Tuning an antibody against a Ralstonia LuxR-type domain

An arginine stands out from one helix of the target, an HTH luxR-type domain-containing protein from Ralstonia, and meets aspartates from both chains of an antibody Fv. Every structure and binding outcome here is a computer prediction, with nothing measured.

Target sequence: MLAERSPLAQLQERLAPHESRVLHLLLTEAAEKQIAEQLGLAISTTHSYITNVYRKFGVRGRAGLMSLWLKEMQNR

Starting antibody: VH: QVQLQQSGAELVKPGASVKISCKASGYTFTNYDMNWVKQRPGKGLEWIGQIIPLTGVTNYNGKFKGKATLTADKSSSTAYMQFSSLTSEDSAVYFCARDIPLNADEEQYWGQGTTLTVSS VL: DIQMTQTTSSLSASLGDRVSISCRASQDIGGFLNWYQQKPDGTVKLLIHYTNKLQSGVPSRFSGSGFGTDYSLTITNLEQEDIATYFCQQDKRYPMTFGAGTKLEIK

Numbering is sequential along each chain. Antibody residues are marked heavy-chain or light-chain, and the rest belong to the target.

The arginine is R21, which forms salt bridges with heavy-chain D99 and light-chain D91 and rests against heavy-chain I100. Around it, CDR-H2 covers Q12, CDR-H1 reaches H24, and CDR-L3 lies over A16 and P17. Each mutant is built on and compared with the baseline, the best design so far.

Would light-chain R93->V be expected to raise or lower binding?

Result: Neither; predicted binding is about the same, and the baseline stays. Arginine and valine both only graze P17, which suggests this CDR-L3 side chain contributes little. A new hydrogen bond from the backbone of heavy-chain N31 to H24 brings no evident benefit.

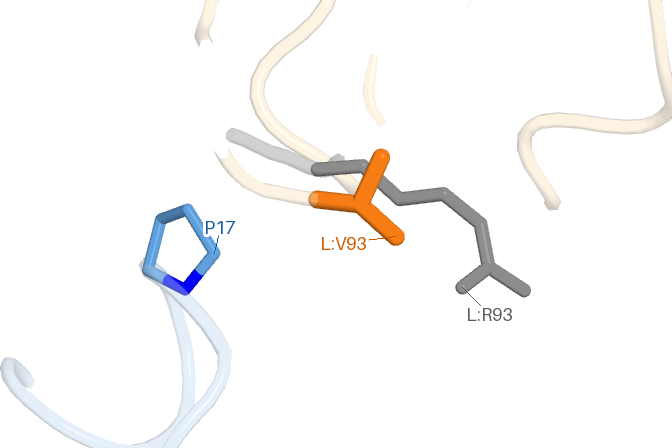
Light-chain R93->V is shown beside P17, with the old side chain gray, the new one orange and the target blue. Here and below, any dashes link polar atoms that lie close in one sampled model; the discussion ignores those that don't recur across predictions.

Is the light-chain Y94->S mutant likely to gain or lose affinity?

Result: It is likely to lose affinity, so tyrosine stays. The ring lies against A16 and P17, whereas the serine mutant cannot be placed reliably on the target. Serine is probably too small to cover this nonpolar patch.

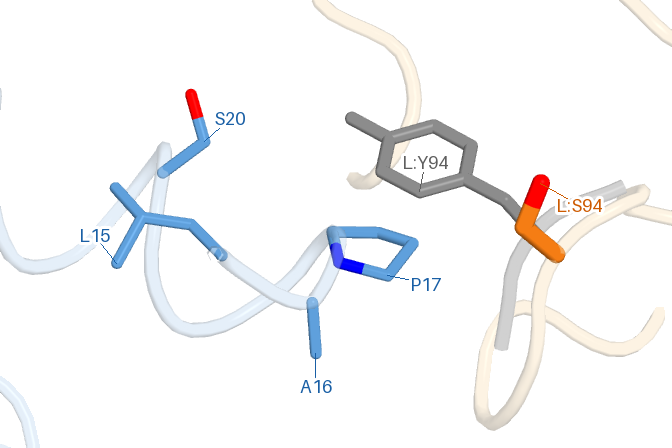
Light-chain Y94->S is laid onto the earlier pose near L15, A16, P17 and S20.

Will heavy-chain N103->K let the antibody engage the target more strongly?

Result: Yes, more strongly by prediction, and this becomes the baseline. The CDR-H3 asparagine hardly reaches Q38, while the lysine hydrogen-bonds to it through its own backbone. Light-chain F32 also gains contact with L41. Since the new bond uses the backbone, the benefit may come from how the loop settles.

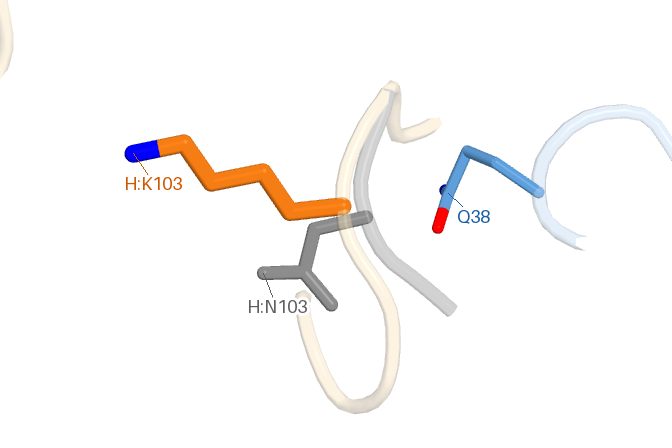
Heavy-chain N103->K is shown with Q38.

Would the light-chain M96->D mutant bind less well than the baseline?

Result: Yes, it is predicted to bind far less well, and methionine stays. This CDR-L3 residue sits against P17, and with aspartate no dependable binding arrangement emerges. A likely reason is that the proline ring offers nothing to compensate a charge taken out of water.

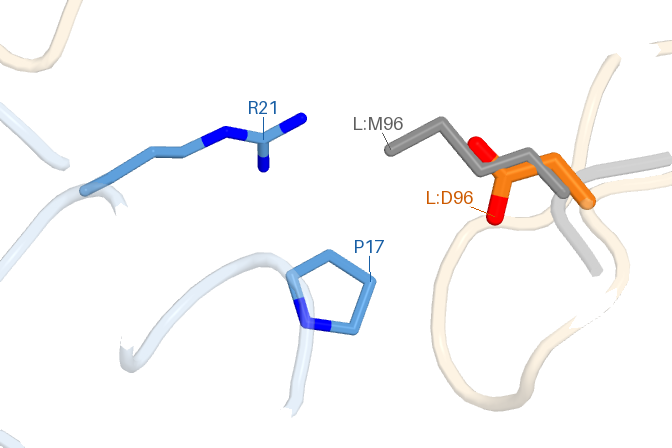
Light-chain M96->D is overlaid on the earlier pose beside P17 and R21.

Would heavy-chain N59->H count as an affinity-maturing mutation?

Result: Yes, it improves predicted affinity and joins the baseline. Asparagine at this CDR-H2 position only brushes E13, while histidine packs against it. The broader ring plausibly fills space the amide leaves open.

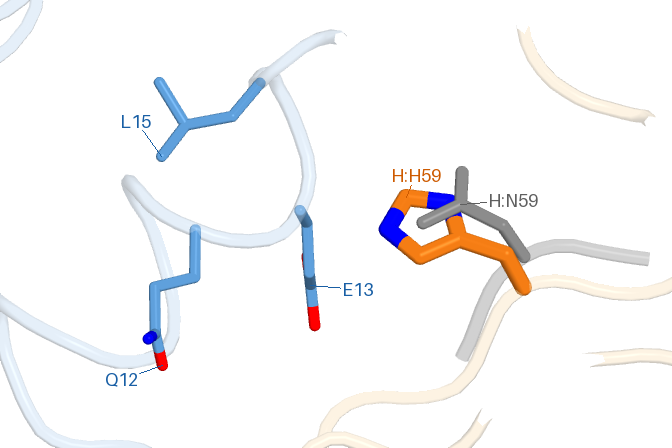
Heavy-chain N59->H appears with Q12, E13 and L15.

Should we expect heavy-chain I52->Y + L54->G + D99->F + L102->G to raise or lower binding?

Result: Lower it greatly, by prediction, so none is kept. Heavy-chain position 52 moves from Q12 to H24. The glycines give up heavy-chain L54's contact with W69 and heavy-chain L102's with R21, H24 and L25, and phenylalanine cannot replace the salt bridge to R21. The antibody shifts, also losing contacts with E13 and S20. No single mutation can be blamed.

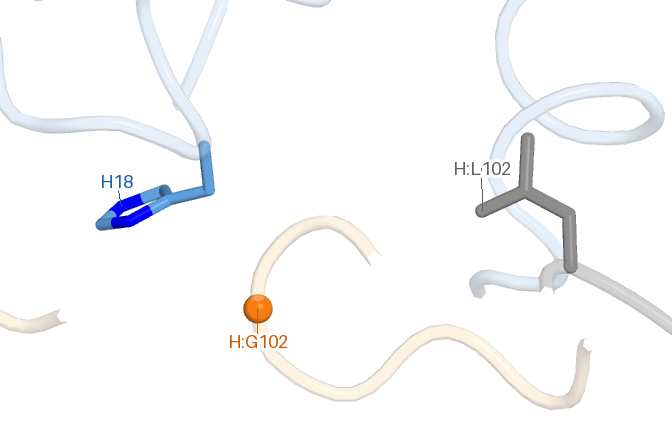
Heavy-chain L102->G is shown near H18, with the old antibody laid onto the new pose.

Is heavy-chain H59->K + light-chain F32->Y likely to gain or lose affinity?

Result: Likely neither; predicted affinity holds, and the baseline stays. Lysine keeps the E13 contact and adds hydrogen bonds to the backbone of Q12, E13 and L15. In CDR-L1, tyrosine retains phenylalanine's contact with H18 but loses Y49, and the light chain also lets go of L39, G40 and L41. Gains and losses may cancel.

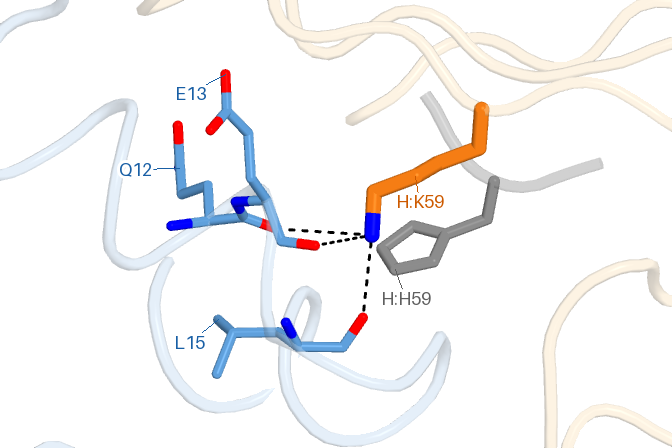
Heavy-chain H59->K is drawn with Q12, E13 and L15.

Will heavy-chain L102->R + light-chain K53->R + light-chain K92->S + light-chain Y94->F give a stronger grip?

Result: No, the predicted grip is much weaker, and all are dropped. In the baseline, heavy-chain L102 meets R21, H24 and L25, light-chain K53 meets G40, and light-chain Y94 covers A16 and P17, which light-chain K92 only skims. The mutant has no trustworthy pose. An arginine next to R21 could be repelled, but that effect is not isolated.

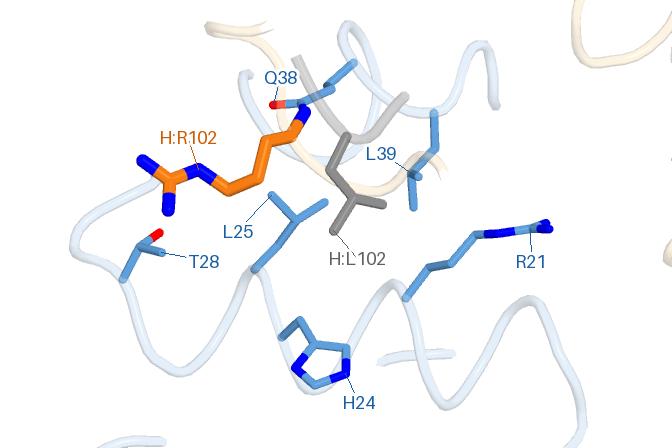
Heavy-chain L102->R is shown among R21, H24, L25 and Q38.

Would the heavy-chain D33->Q mutant bind less well?

Result: Yes, less well as modelled, so aspartate stays. This CDR-H1 residue hydrogen-bonds to S20 and H24. Glutamine keeps H24 and bonds to the S20 backbone, but heavy-chain I52 moves from Q12 to H24, and heavy-chain L102 loses H24. The longer side chain seems to disturb its neighbours.

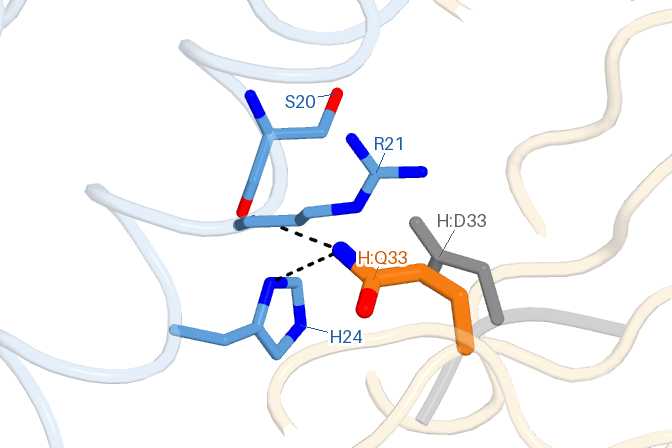
Heavy-chain D33->Q appears beside S20, R21 and H24.

Would heavy-chain D33->E + heavy-chain L54->G + heavy-chain D99->M + light-chain K92->Y mature affinity?

Result: No, predicted affinity erodes sharply, and the baseline stands. The heavy-chain mutations alter the partners of S20, H24, W69 and R21, while the light-chain lysine has only glancing contacts around P17. The complex cannot be modelled with confidence. Removing a negative charge beside R21 is one plausible cause among several.

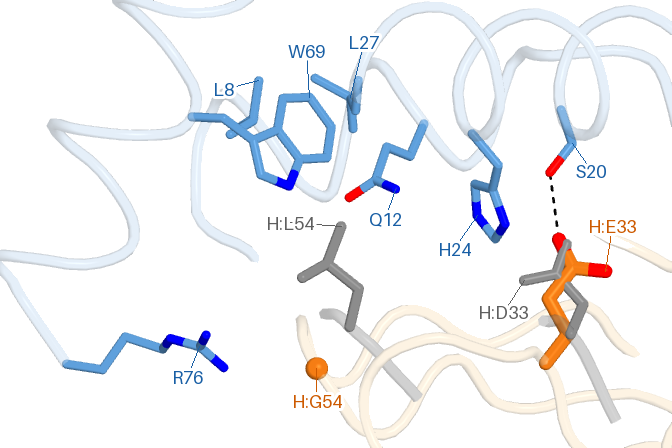
Heavy-chain L54->G + D33->E is shown with Q12, S20, H24 and W69.

Would heavy-chain L102->Y + A104->L be expected to raise or lower binding?

Result: Lower it, most likely, and the pair is set aside. Tyrosine keeps the packing against R21, H24 and L25 and adds a hydrogen bond to H24. The new leucine grazes E37 and Q38, where alanine grazes Q38. Apart from light-chain H49 losing L39, the contacts do little to explain the decline.

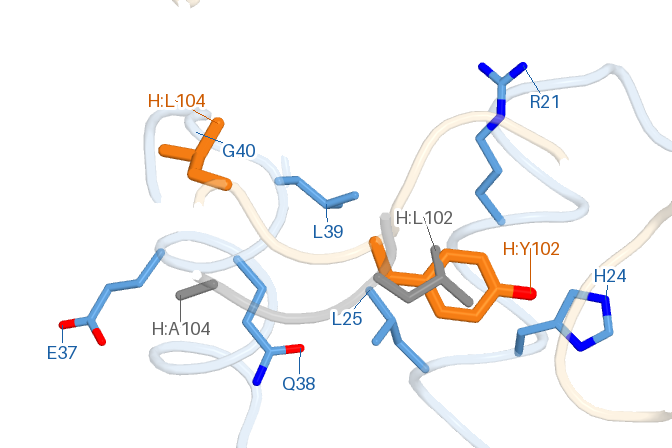
Heavy-chain L102->Y + A104->L is drawn with R21, H24, L25, E37 and Q38.

Is heavy-chain N31->S + A104->L likely to gain or lose affinity?

Result: It is likely to gain affinity, and both mutations enter the baseline. In CDR-H1, a faint contact with H24 becomes a hydrogen bond from the serine's backbone. In CDR-H3, leucine now rests against E37 and Q38, reaching further than alanine. Either mutation, or both, could be responsible.

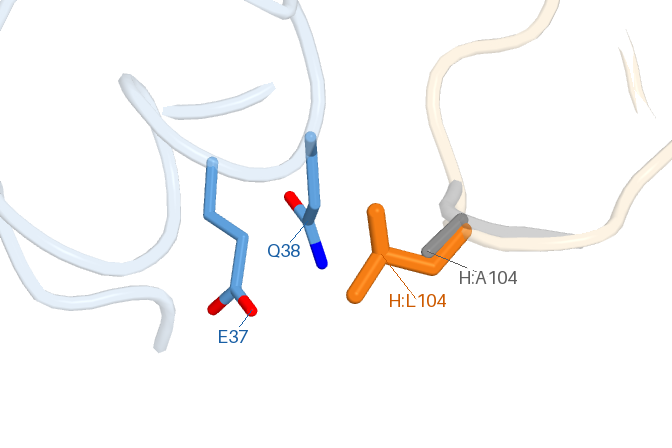
Heavy-chain A104->L is shown beside E37 and Q38.

Will heavy-chain T55->D + heavy-chain H59->Y + heavy-chain L104->I + light-chain F32->M engage the target more strongly?

Result: No, far less strongly by prediction, so none is kept. Heavy-chain T55 hydrogen-bonds to Q12 and nestles among L8, A9 and E72. Heavy-chain H59 contacts E13, heavy-chain L104 meets E37 and Q38, and light-chain F32 meets H18 and Y49. The mutant's placement is too uncertain to read. Aspartate near E72 may be repelled, though the other mutations could matter as much.

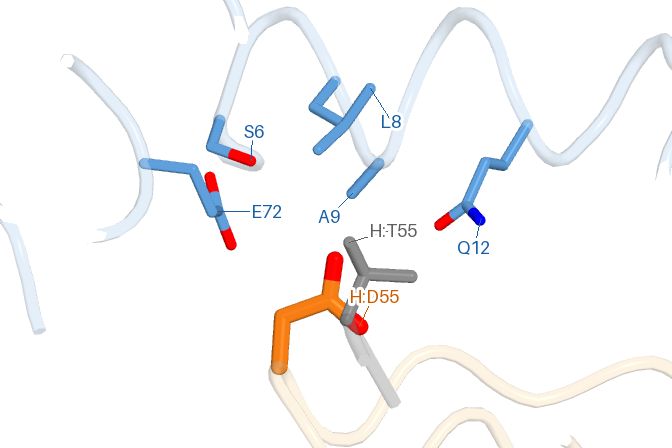
Heavy-chain T55->D is laid onto the earlier pose near L8, A9, Q12 and E72.

Would heavy-chain L102->Y alone bind less well than the baseline?

Result: Yes, computed binding is far weaker, and leucine stays. Tyrosine keeps R21 but loses H24 and L25, and heavy-chain V57 loses Q12. Taken with the earlier tyrosine mutant, this suggests that a long, rigid ring suits the spot less well than a branched aliphatic chain.

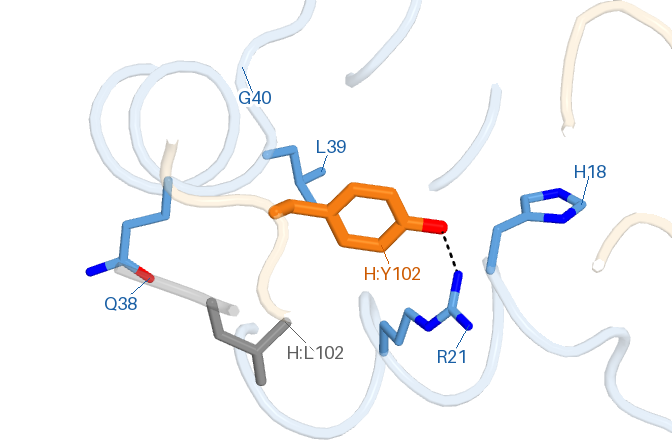
Heavy-chain L102->Y is shown with H18, R21, Q38 and L39, with the old antibody laid onto the new pose.

Would heavy-chain V57->T be an affinity-maturing mutation?

Result: No, predicted affinity stays about flat, and the baseline is unchanged. Valine lies against A9, Q12 and E13. The similarly shaped threonine still packs against Q12 and E13 and hydrogen-bonds to Q12 and the A9 backbone, while heavy-chain T55 gains W69. The new bonds may only repay the cost of stripping water from the hydroxyl.

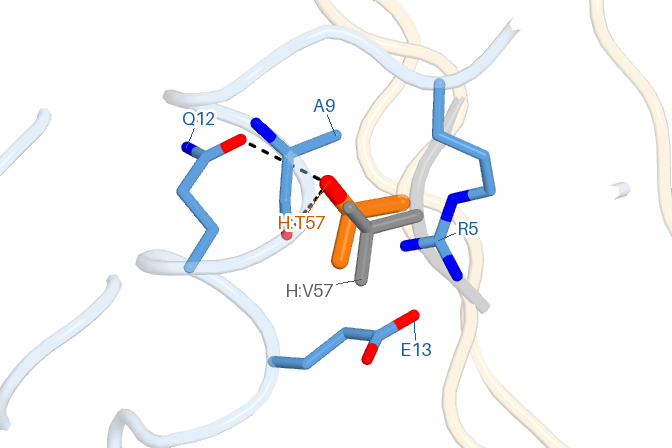
Heavy-chain V57->T appears with A9, Q12 and E13.

Should heavy-chain I52->T + heavy-chain T55->N + heavy-chain V57->T + light-chain F32->D raise or lower binding?

Result: Raise it, most likely, and all join the baseline. Both new threonines hydrogen-bond to Q12, where their predecessors only pack. Heavy-chain N55 gives up threonine's packing but keeps a bond to Q12, and its backbone bonds to R76. Light-chain D32 hydrogen-bonds to H18 and Y49, which phenylalanine only leans on.

Elsewhere, heavy-chain H59 bonds to the E13 backbone, and heavy-chain L104 trades packing on Q38 for a backbone-to-backbone bond as heavy-chain K103 settles against that residue. Heavy-chain D33 loses its bond to S20, and light-chain K53 loses G40. Better matching of polar groups may explain the gain, but no single mutation earns the credit.

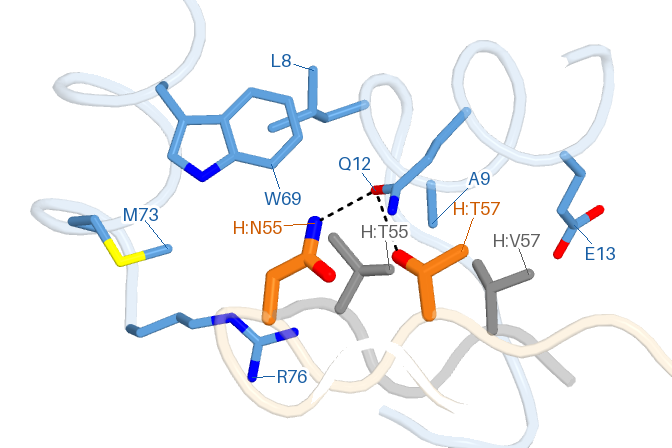
Heavy-chain T55->N + V57->T is drawn with A9, Q12, E13 and R76.

Is heavy-chain I100->L + K103->L likely to gain or lose affinity?

Result: It is likely to lose affinity, and the baseline stays. The leucines preserve the packing against R21 and Q38, respectively, and heavy-chain L104 gains E37. However, its backbone bond with Q38 disappears, as do heavy-chain D99's packing against R21 and light-chain D91's bond to H18. The pair may subtly reshape CDR-H3.

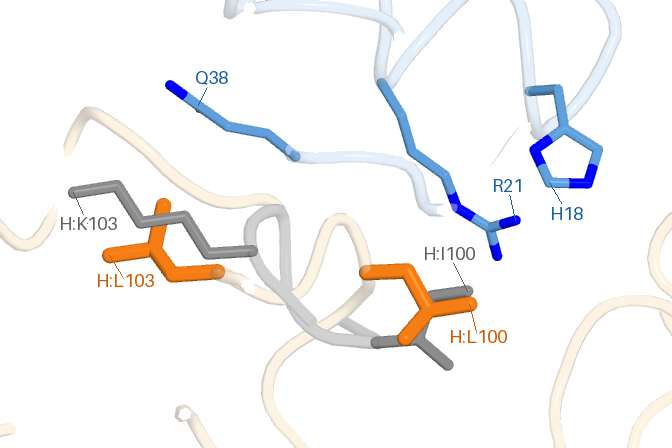
Heavy-chain I100->L + K103->L is shown with H18, R21 and Q38.

The best design overall carries heavy-chain N31->S + I52->T + T55->N + V57->T + N59->H + N103->K + A104->L, together with light-chain F32->D. It is predicted to bind far better than the start, with a confidently modelled interface.

Final antibody: VH: QVQLQQSGAELVKPGASVKISCKASGYTFTSYDMNWVKQRPGKGLEWIGQITPLNGTTHYNGKFKGKATLTADKSSSTAYMQFSSLTSEDSAVYFCARDIPLKLDEEQYWGQGTTLTVSS VL: DIQMTQTTSSLSASLGDRVSISCRASQDIGGDLNWYQQKPDGTVKLLIHYTNKLQSGVPSRFSGSGFGTDYSLTITNLEQEDIATYFCQQDKRYPMTFGAGTKLEIK

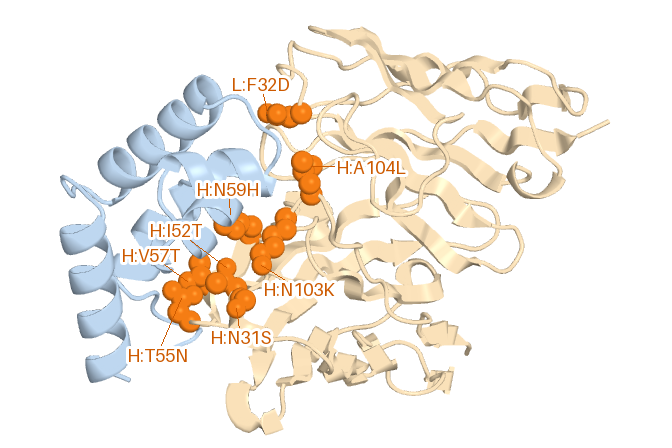
The whole final complex shows the target in pale blue and the antibody in pale orange, with side chains that differ from the start as orange spheres.

What, then, does this target want? The predictions favor keeping R21 between the negative charges of heavy-chain D99 and light-chain D91, flanked by aliphatic heavy-chain I100 and L102. They favor short heavy-chain D33 at H24 and sizeable, largely nonpolar cover for P17 from light-chain Y94 and M96. Heavy-chain L54 stays against W69, though its role is never tested alone.

Around that core, the favored design offers Q12 small polar partners at heavy-chain positions 52, 55 and 57, and gives H18 and Y49 an acceptor in light-chain D32, choices supported only as a group. Heavy-chain H59 lies on E13, and heavy-chain K103 and L104 hold the stretch around Q38.

The predictions disfavor shrinking light-chain Y94, putting aspartate at light-chain position 96, lengthening heavy-chain D33 and placing tyrosine at heavy-chain position 102. Combinations that remove heavy-chain L54 and D99 also fare very poorly. An extra hydrogen bond does not by itself promise better predicted binding, so check what its neighbours lose.